The target is a MOSC domain-containing protein from Wenzhouxiangella sp.: MLKYVSLLETRAGGGSRQTGARLKDDGTILIEGHDLGPGVDVFLGAGMTEYEWALSIKPPGVRALKMALACDDDVLAALGQRFSGDASADLQPFLDSNDVPYEFWSRLGE

The starting binder is a nanobody: QVQLVESGGGSVQAGGSLRLSCAASGVILNLVLMGWFRQAPGKQREFVAAISIHEGTTYYADSVKGRFTITRDNAKNTMYLQMDSLKPEDTAVYYCNAATKYVGRPFEHYWGQGTQVTVSS

A model of the two together, with the target as the first chain:
């Protein structure tokens, strides 16, 4: 059973984007990402070049996620198969459409 | 659909103070950042100040550091810009902005209608 899966890893335009999913010991799935580079400066002139984020799905939400994926065992493998590369943009809408609860956190930096 | 409404603009003499408010009408899902921009006649819109939603970290343009303070009232979903030691060059229309981000998608921006700030000599 996977404990980690990479969903997105790209380098372009002087920056990088990374997204992955981890299964924690308490059964929580943590989906997290780290974007670097000039494309992060969403308030032009603020000087932001780093964006970190995390999406936390606790065990009741993991059960809902497994039901939505029709997955009985390796949930990270299922996530990797469906939501890698460009398809990673569909993950959060999929959670919303299937009422999978999660907590979201983010940080912008220089 | 989210609407941002600015208030608190007006006219003051140089050295005076104003406090701008920006209220969001409704829940902004995946909100990451809120901030203020301004545009003087004949100039490009420029960044003034921003506050991150989850950490409360503040950012300021060099031209306003030490004079302007951005804060947010989480309970009221309202952002404020306290403007002290105002100068004639601060005269502009001030716009509220909210930035949202879904994972794997571009940032999206919501803008208010703007509020006029006029600083006389």
């Amino acid at each position: 059973m996977l404990k980690y899966v990479s969903l997105l890893e790209t380098r372009a335009g002087g920056g990088s984007r990374q997204t992955g999913a981890r299964l924690k010991d308490d059964g929580t799935i943590l989906i997290e990402g780290h974007d670097l580079g000039p494309g992060v400066d969403v308030f032009l002139g603020a000087g932001m070049t780093e964006y970190e984020w995390a999406l936390s799905i606790k065990p009741p939400g993991v059960r809902a996620l497994k039901m939505a994926l029709a997955c009985d065992d390796d949930v990270l493998a299922a996530l990797g198969q469906r939501f890698s590369g460009d398809a990673s943009a569909d993950l959060q809408p999929f959670l919303d459409s299937n009422d999978v609860p999660y907590e979201f956190w983010s940080r912008l930096g220089e | 659909q989210v609407q941002l409404v600015e208030s608190g603009g007006g006219s003051v003499q140089a050295g005076g103070s104003l406090r701008l408010s920006c209220a969001a009408s409704g829940v902004i899902l995946n909100l990451v950042l809120m901030g203020w921009f301004r545009q003087a006649p004949g100039k490009q819109r420029e960044f003034v100040a921003a506050i991150s939603i989850h950490e409360g970290t503040t950012y300021y343009a060099d031209s306003v550091k030490g004079r302007f303070t951005i804060t947010r009232d989480n309970a009221k979903n309202t952002m404020y810009l306290q403007m002290d030691s105002l100068k004639p060059e601060d005269t502009a229309v001030y716009y509220c902005n909210a930035a949202t981000k879904y994972v794997g998608r571009p940032f999206e921006h919501y803008w208010g209608q703007g509020t006029q700030v006029t600083v006389s000599s």

In the starting complex, the binder's framework covers target Phe43, its CDR2 loop lies along the target strand from Phe104 to Leu108, and its CDR3 loop reaches target Tyr51, Trp53 and Gln92. Residues belong to the binder unless marked as the target's, and numbering is sequential along each chain, with no antibody scheme. Every structure and outcome here comes from computation, and none has been checked by experiment.

## Candidate 1

Does changing asparagine 30 to arginine, glycine 35 to leucine and glutamate 55 to lysine compromise recognition? Asn30 grazes target Gln92 and Phe104, Gly35 grazes target Phe43, and Glu55 rests against target Trp105 and Arg107.

Yes, predicted recognition suffers, and the starting design remains the current lead. No reliable pose emerges. Lysine may repel target Arg107, but the three substitutions cannot be separated.

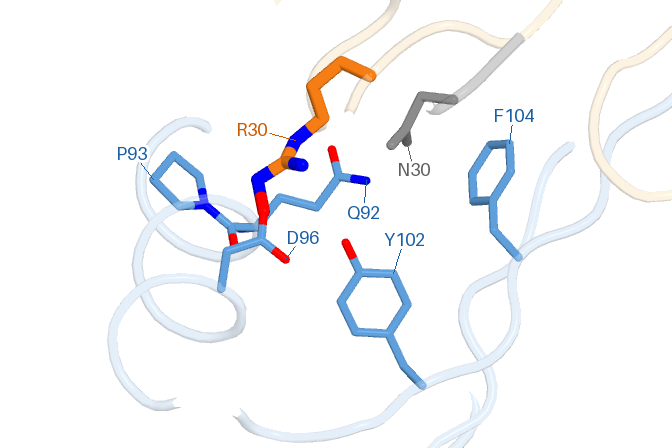
Asparagine 30 to arginine near target Gln92 and Phe104, with the old side chain gray, the new one orange and target residues blue. In every panel, a dashed line is a polar contact in that particular model; the description keeps to bonds found in a majority of the models.

## Candidate 2

Threonine 57, in CDR2, has no lasting target contact. Is changing it to asparagine at least as good as keeping it?

Yes, predicted binding is about equal, and the current lead stays. Asparagine makes no lasting contact either, which probably explains the indifference.

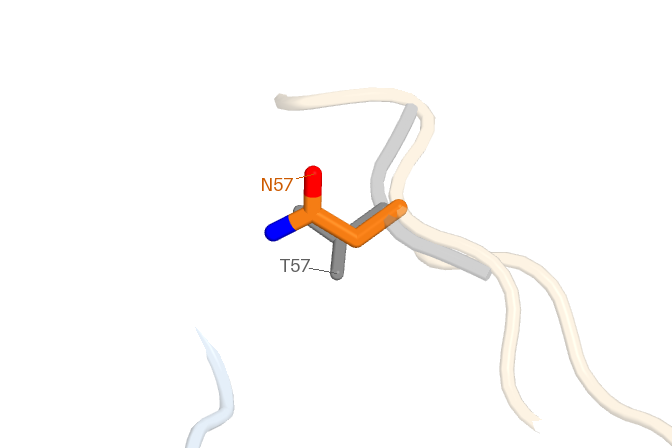
Threonine 57 to asparagine, with no target residue close enough to draw.

## Candidate 3

How do alanine 99 to arginine and phenylalanine 107 to valine affect affinity? Both lie in CDR3, where Ala99 brushes target Phe43 and Phe107 lies against target Val42 and Tyr51.

Predicted affinity rises sharply, and this becomes the current lead. Arg99 hydrogen bonds to target Tyr51 and the backbone of target Val40, while Val107 keeps only Tyr51. The pose shifts, bringing Lys101 against target Asp35. Arginine's long reach and the room left by the smaller valine may work together.

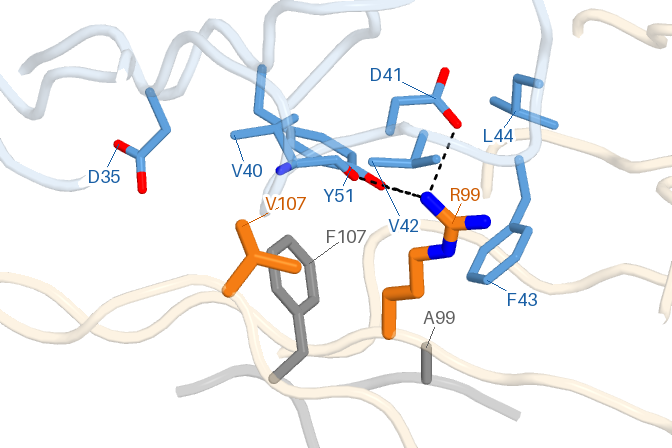
Phenylalanine 107 to valine and alanine 99 to arginine, with target Val40, Val42 and Tyr51.

## Candidate 4

Does arginine 99 to methionine gain or lose affinity? The arginine hydrogen bonds to target Tyr51 and the target Val40 backbone.

It loses predicted affinity, so Arg99 stays. Methionine touches target Tyr51 but cannot donate hydrogen bonds, and Lys101 leaves target Asp35. Arginine's polar tip apparently matters beyond its length.

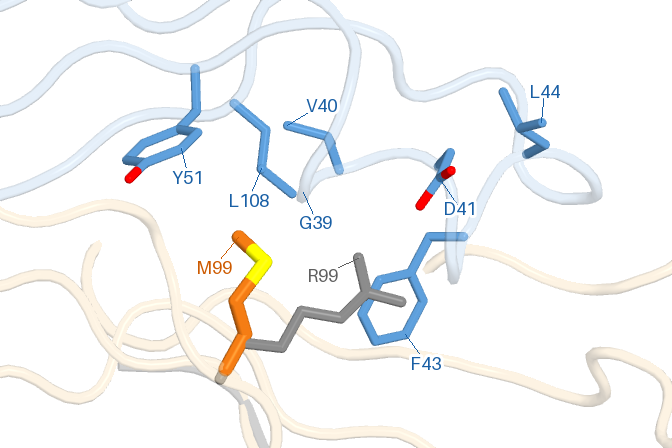
Arginine 99 to methionine, with target Val40 and Tyr51.

## Candidate 5

Is recognition compromised by leucine 29 to glutamine, threonine 100 to valine and arginine 105 to leucine? Leu29, in CDR1, skims target Tyr102, Thr100 has no stable partner, and Arg105 skims target Arg17, Asp35 and Ala89.

No, predicted recognition improves, and all three enter the current lead. Gln29 lies against target Tyr102 and hydrogen bonds to it, Leu105 settles on target Ala89, and Val100 finds no partner. The new contacts may help, as may removing a positive charge near target Arg17, but none can take sole credit.

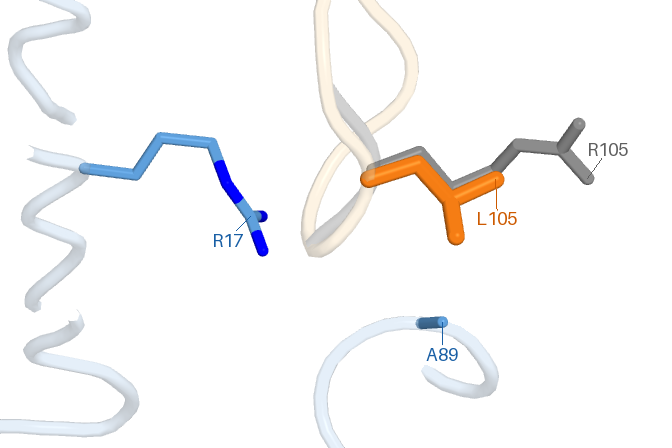
Arginine 105 to leucine, with target Arg17 and Ala89.

## Candidate 6

Histidine 109, at the end of CDR3, no longer holds any target residue steadily. Does changing it to aspartate at least match the current lead?

Yes, it surpasses the current lead in predicted binding and replaces it. Aspartate makes no steady contact either, but Arg99 gains a hydrogen bond to the target Gly39 backbone. The benefit may be indirect, through the loop's positioning.

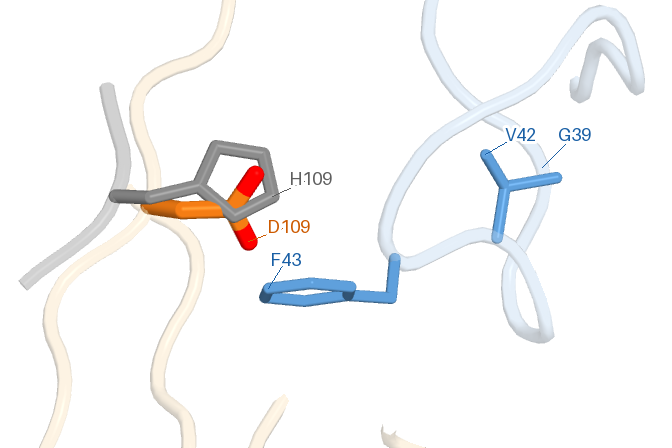
Histidine 109 to aspartate, with target Gly39, Val42 and Phe43.

## Candidate 7

What do asparagine 30 to phenylalanine, leucine 33 to tyrosine and arginine 99 to isoleucine do to affinity? Asn30 hydrogen bonds to target Gln92, and Leu33 touches target Val40 and Leu108. Arg99 now bonds to target Tyr51 and the backbone of target Pro38, Gly39 and Val42.

Predicted affinity drops steeply, and the candidate is discarded. Its pose is uncertain, but neither phenylalanine nor isoleucine could supply the old side-chain hydrogen bonds, and tyrosine may crowd the interface.

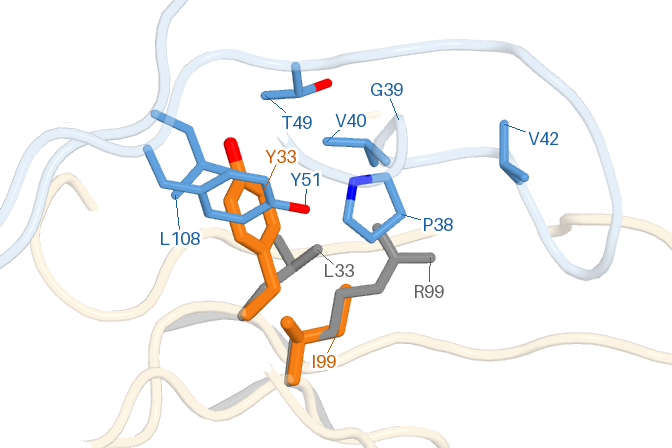
Arginine 99 to isoleucine and leucine 33 to tyrosine, overlaid on the earlier pose, with target Val40, Tyr51 and Leu108.

## Candidate 8

Is affinity gained or lost with tyrosine 59 to lysine, arginine 99 to glycine and glycine 104 to asparagine? Tyr59 touches target Val40, Arg99 holds the target's Pro38 loop, and the Gly104 backbone hydrogen bonds to target Arg17.

Much predicted affinity is lost, and the current lead stands. In a shifted pose, Lys59 forms a salt bridge with target Glu110, and Asn104 bonds to target Thr19 and Ser88. These gains apparently cannot offset the loss of Arg99's bonds and of Lys101's contacts with target Asp35 and Trp53.

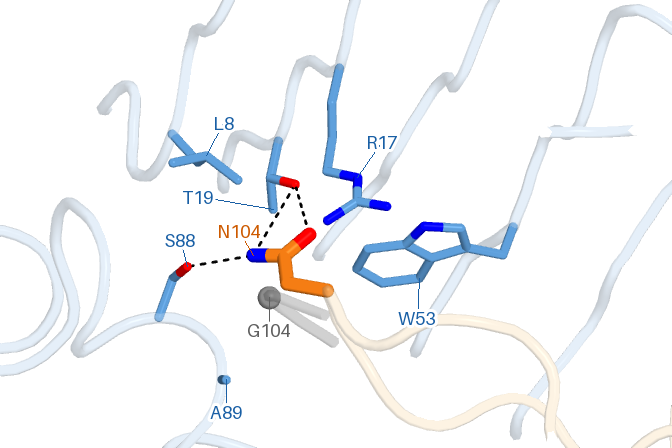
Glycine 104 to asparagine, with target Arg17, Thr19 and Ser88.

## Candidate 9

Do tyrosine 59 to histidine, tyrosine 102 to phenylalanine and leucine 105 to lysine impair recognition? The old residues touch target Val40, Gln92 (faintly) and Ala89, respectively.

No, predicted recognition is essentially unaffected, and the current lead is kept. His59 meets target Met48 and Leu108, while Phe102 and Lys105 keep the old contacts, lysine presumably through its hydrocarbon stem. Small gains and losses could be cancelling.

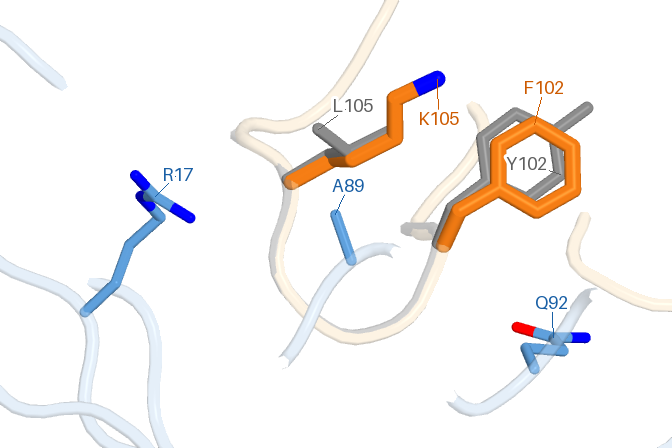
Leucine 105 to lysine and tyrosine 102 to phenylalanine, with target Ala89 and Gln92.

## Candidate 10

Lysine 101 forms a salt bridge with target Asp35 and touches target Trp53 and Phe104, close to the like-charged target Arg17. Can a change to glutamate equal the current lead?

No, predicted binding falls far short, and lysine stays. Glu101 pairs with target Arg17 and hydrogen bonds to target Trp53, but faces the negative Asp35. Val103 loses its backbone bond to target Gln92, and Gly104 and Pro106 lose Arg17. The reversed charge seems to unsettle the neighboring stretch of CDR3, at a cost the new salt bridge cannot repay.

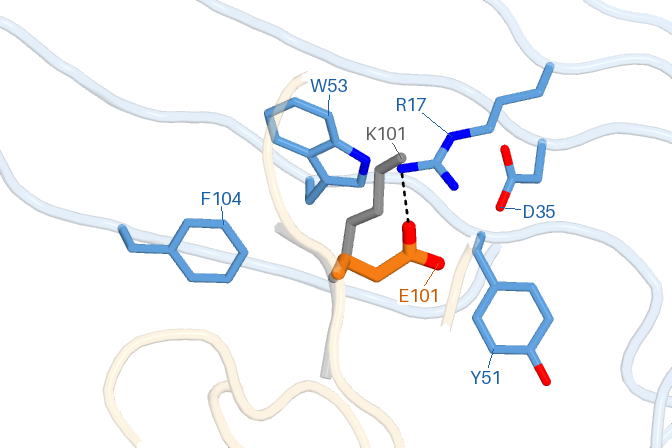
Lysine 101 to glutamate, with target Arg17, Asp35 and Trp53.

## Candidate 11

How does affinity respond to leucine 31 to isoleucine and valine 107 to proline? Leu31 grazes target Phe104 and Ser106, and Val107 sits against target Pro38 and Tyr51.

Predicted affinity decreases greatly, so neither is kept. Ile31 has no steady contact, and Pro107 retains only target Tyr51. These modest losses hardly explain the drop, though proline's constrained backbone may distort CDR3.

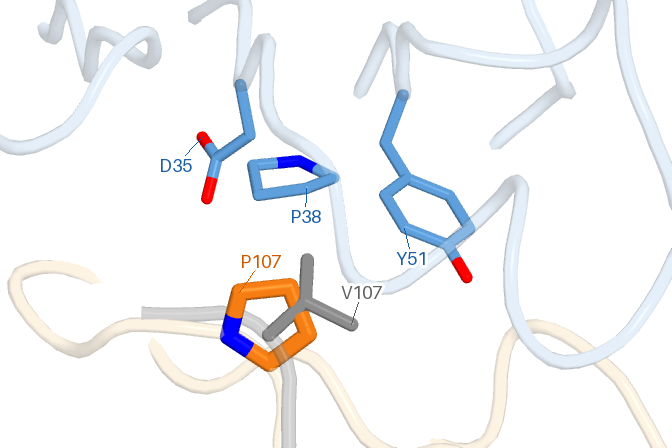
Valine 107 to proline, with target Pro38 and Tyr51.

## Candidate 12

Do glutamate 55 to aspartate, arginine 99 to methionine and proline 106 to glutamine add or cost affinity? Glu55 touches target Arg107, Arg99 bonds to the target's Pro38 loop and Tyr51, and Pro106 rests on target Arg17.

They cost a great deal of predicted affinity and are dropped. The shorter Asp55 scarcely reaches target Arg107, Met99 keeps only target Tyr51, and Gln106 still touches Arg17. His54 also loses contacts with target Ser106. Methionine already fared poorly alone, so it probably contributes.

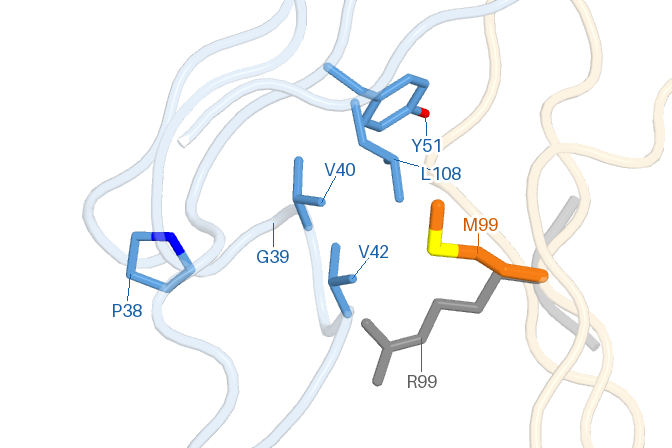
Arginine 99 to methionine, with target Pro38, Gly39, Val42 and Tyr51.

## Candidate 13

Does tyrosine 102 to phenylalanine, on its own, compromise recognition? The binder's tyrosine only brushes target Gln92.

Yes, predicted recognition weakens, and tyrosine stays. Phenylalanine brushes the same residue, so the contacts do not explain the loss. The accompanying substitutions in candidate 9 may have masked this cost.

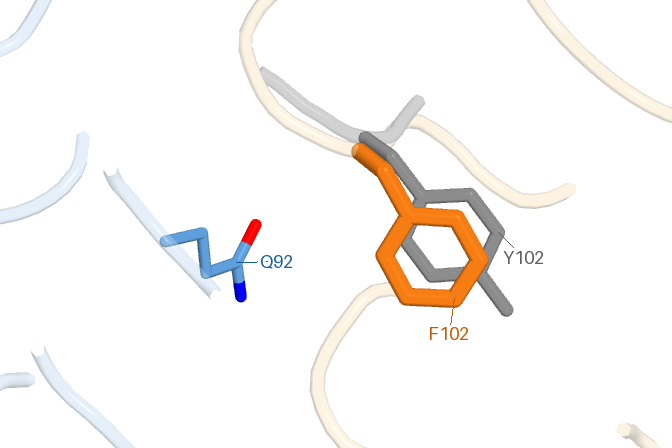
Tyrosine 102 to phenylalanine, with target Gln92.

## Candidate 14

Can leucine 31 to alanine, arginine 99 to tyrosine and glycine 104 to alanine keep pace with the current lead? Leu31 skims target Phe104 and Ser106, Arg99 holds the target's Pro38 loop, and Gly104 bonds to target Arg17.

No, predicted binding is much weaker, and the current lead stands. Ala31 keeps the faint contacts, but Tyr99 lies against target Phe43 and Ala104 against target Ser88, both without the old hydrogen bonds. Nonpolar contact seems a poor replacement for them.

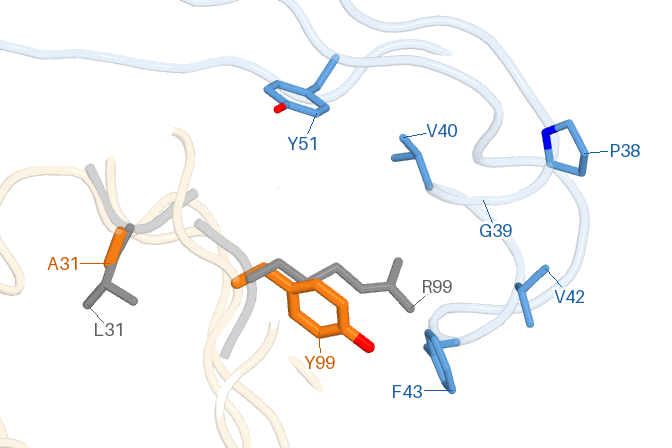
Arginine 99 to tyrosine and leucine 31 to alanine, with target Pro38, Phe43 and Tyr51.

## Candidate 15

What happens to affinity with proline 106 to isoleucine and valine 107 to isoleucine? Pro106 touches target Arg17, and Val107 touches target Pro38 and Tyr51.

Predicted affinity falls heavily, and both are rejected. With no trustworthy pose, the reason is uncertain: the loop may need proline's rigidity or lack room for the added bulk.

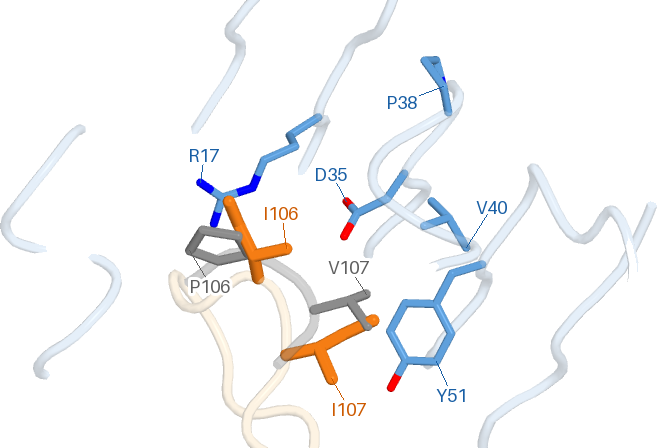
Valine 107 to isoleucine and proline 106 to isoleucine, with target Arg17, Pro38 and Tyr51.

## Candidate 16

Does affinity rise or fall with histidine 54 to arginine, arginine 99 to glutamine and leucine 105 to lysine? His54 hydrogen bonds to target Ser106 and the target Phe104 backbone, Arg99 to the target's Pro38 loop and Tyr51, and Leu105 touches target Ala89.

Predicted affinity falls a long way, leaving the current lead in place. Arg54 touches the target strand without hydrogen bonding, and Gln99 still bonds to target Tyr51 but misses the loop backbone. Lys105 keeps its contact and was tolerated in candidate 9, so the other two are likelier causes.

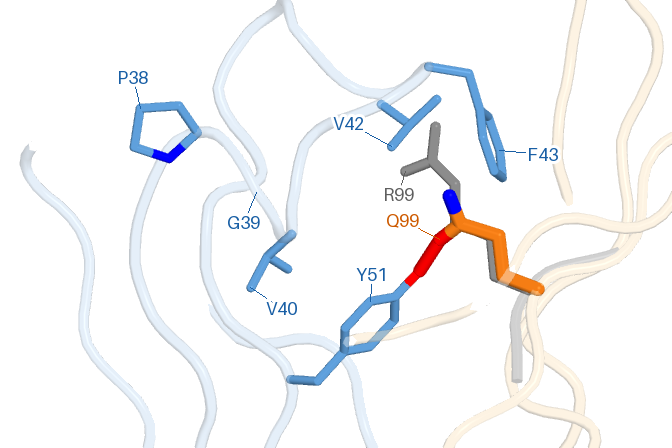
Arginine 99 to glutamine, with target Pro38, Phe43 and Tyr51.

## Candidate 17

Is recognition harmed by glycine 104 to asparagine, leucine 105 to asparagine and proline 106 to phenylalanine? Gly104 and Pro106 engage target Arg17, and Leu105 covers target Ala89.

Yes, predicted recognition is badly compromised, and none is kept. No dependable pose is found. Glycine and proline often shape turns, so replacing both may deform CDR3.

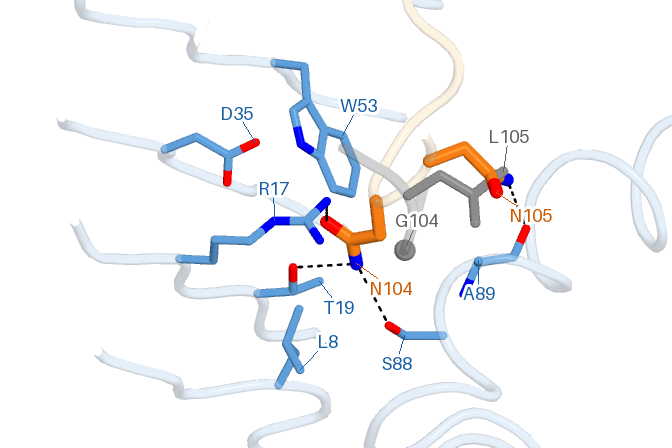
Glycine 104 to asparagine and leucine 105 to asparagine, with target Arg17, Ser88 and Ala89.

## Candidate 18

Are valine 103 to glutamine, leucine 105 to lysine and proline 106 to histidine together as good as the current lead? Val103 touches target Trp53 and bonds through its backbone to target Gln92, while Leu105 and Pro106 touch target Ala89 and Arg17.

No, predicted binding is far poorer, and the current lead stays. The pose is unresolved. Polar glutamine may suit target Trp53 poorly, and proline's constraint is again gone.

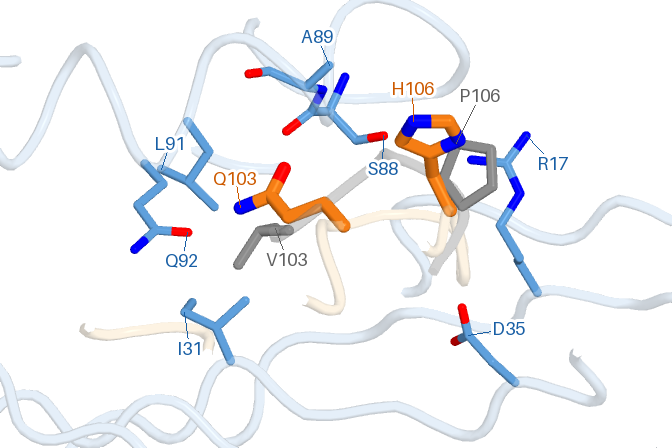
Valine 103 to glutamine and proline 106 to histidine, overlaid on the earlier pose, with target Arg17 and Gln92.

## Candidate 19

How is affinity affected by arginine 99 to valine and proline 106 to glycine? Arg99 bonds to the target's Pro38 loop and Tyr51, and Pro106 leans on target Arg17.

Predicted affinity decreases markedly, and neither is adopted. The binder cannot be placed with confidence. Valine lacks arginine's hydrogen bond donors, and glycine probably loosens the loop.

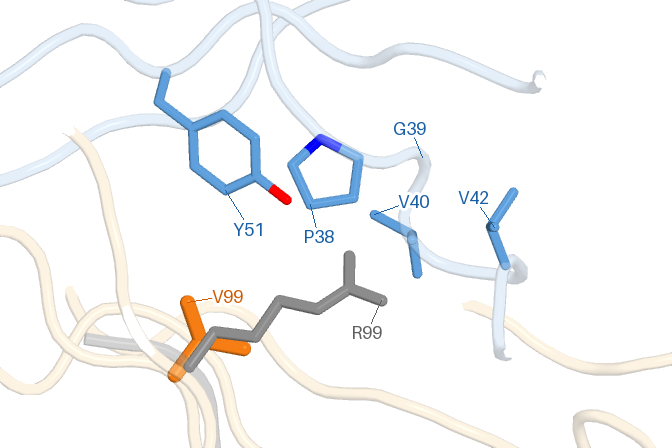
Arginine 99 to valine, overlaid on the earlier pose, with target Pro38, Val42 and Tyr51.

## What this target wants

The best design overall is candidate 6: QVQLVESGGGSVQAGGSLRLSCAASGVIQNLVLMGWFRQAPGKQREFVAAISIHEGTTYYADSVKGRFTITRDNAKNTMYLQMDSLKPEDTAVYYCNARVKYVGLPVEDYWGQGTQVTVSS

It carries Gln29, Arg99, Val100, Leu105, Val107 and Asp109. It is predicted to bind far better than the starting design, with a confidently modelled interface.

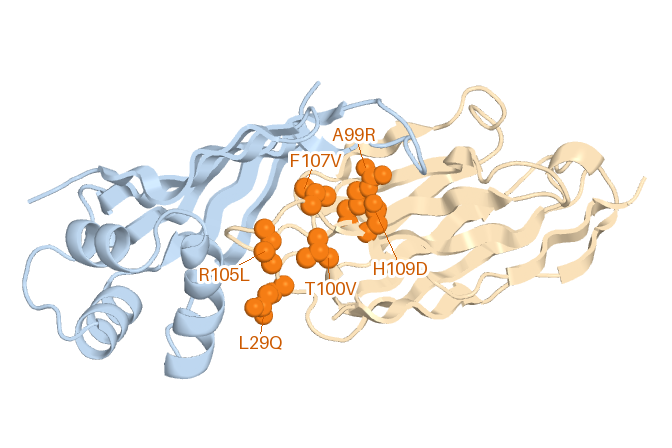
The final complex, with the target pale blue, the binder pale orange and side chains that differ from the start as orange spheres.

The predictions favor a CDR3 anchored by two positive side chains: Arg99, donating hydrogen bonds to target Tyr51 and the backbone from Pro38 to Val42, and Lys101, paired with target Asp35. Single substitutions support both, and also favor Tyr102 and Asp109, which make little or no direct contact.

Evidence elsewhere comes from combined substitutions and modelled contacts. It favors compact nonpolar residues at 103 and 107 against target Trp53 and Tyr51, Gly104 and Pro106 beside target Arg17, and a hydrocarbon stretch at 105 over target Ala89. Gln29, Asn30 and His54 supply hydrogen bonds to target Tyr102, Gln92 and Ser106, respectively, while framework Phe37 and Trp111 cover target Phe43.

The predictions argue against replacing Arg99, placing a negative charge at 101, or remodelling the glycine and proline of CDR3, even when the substitution offers new contacts.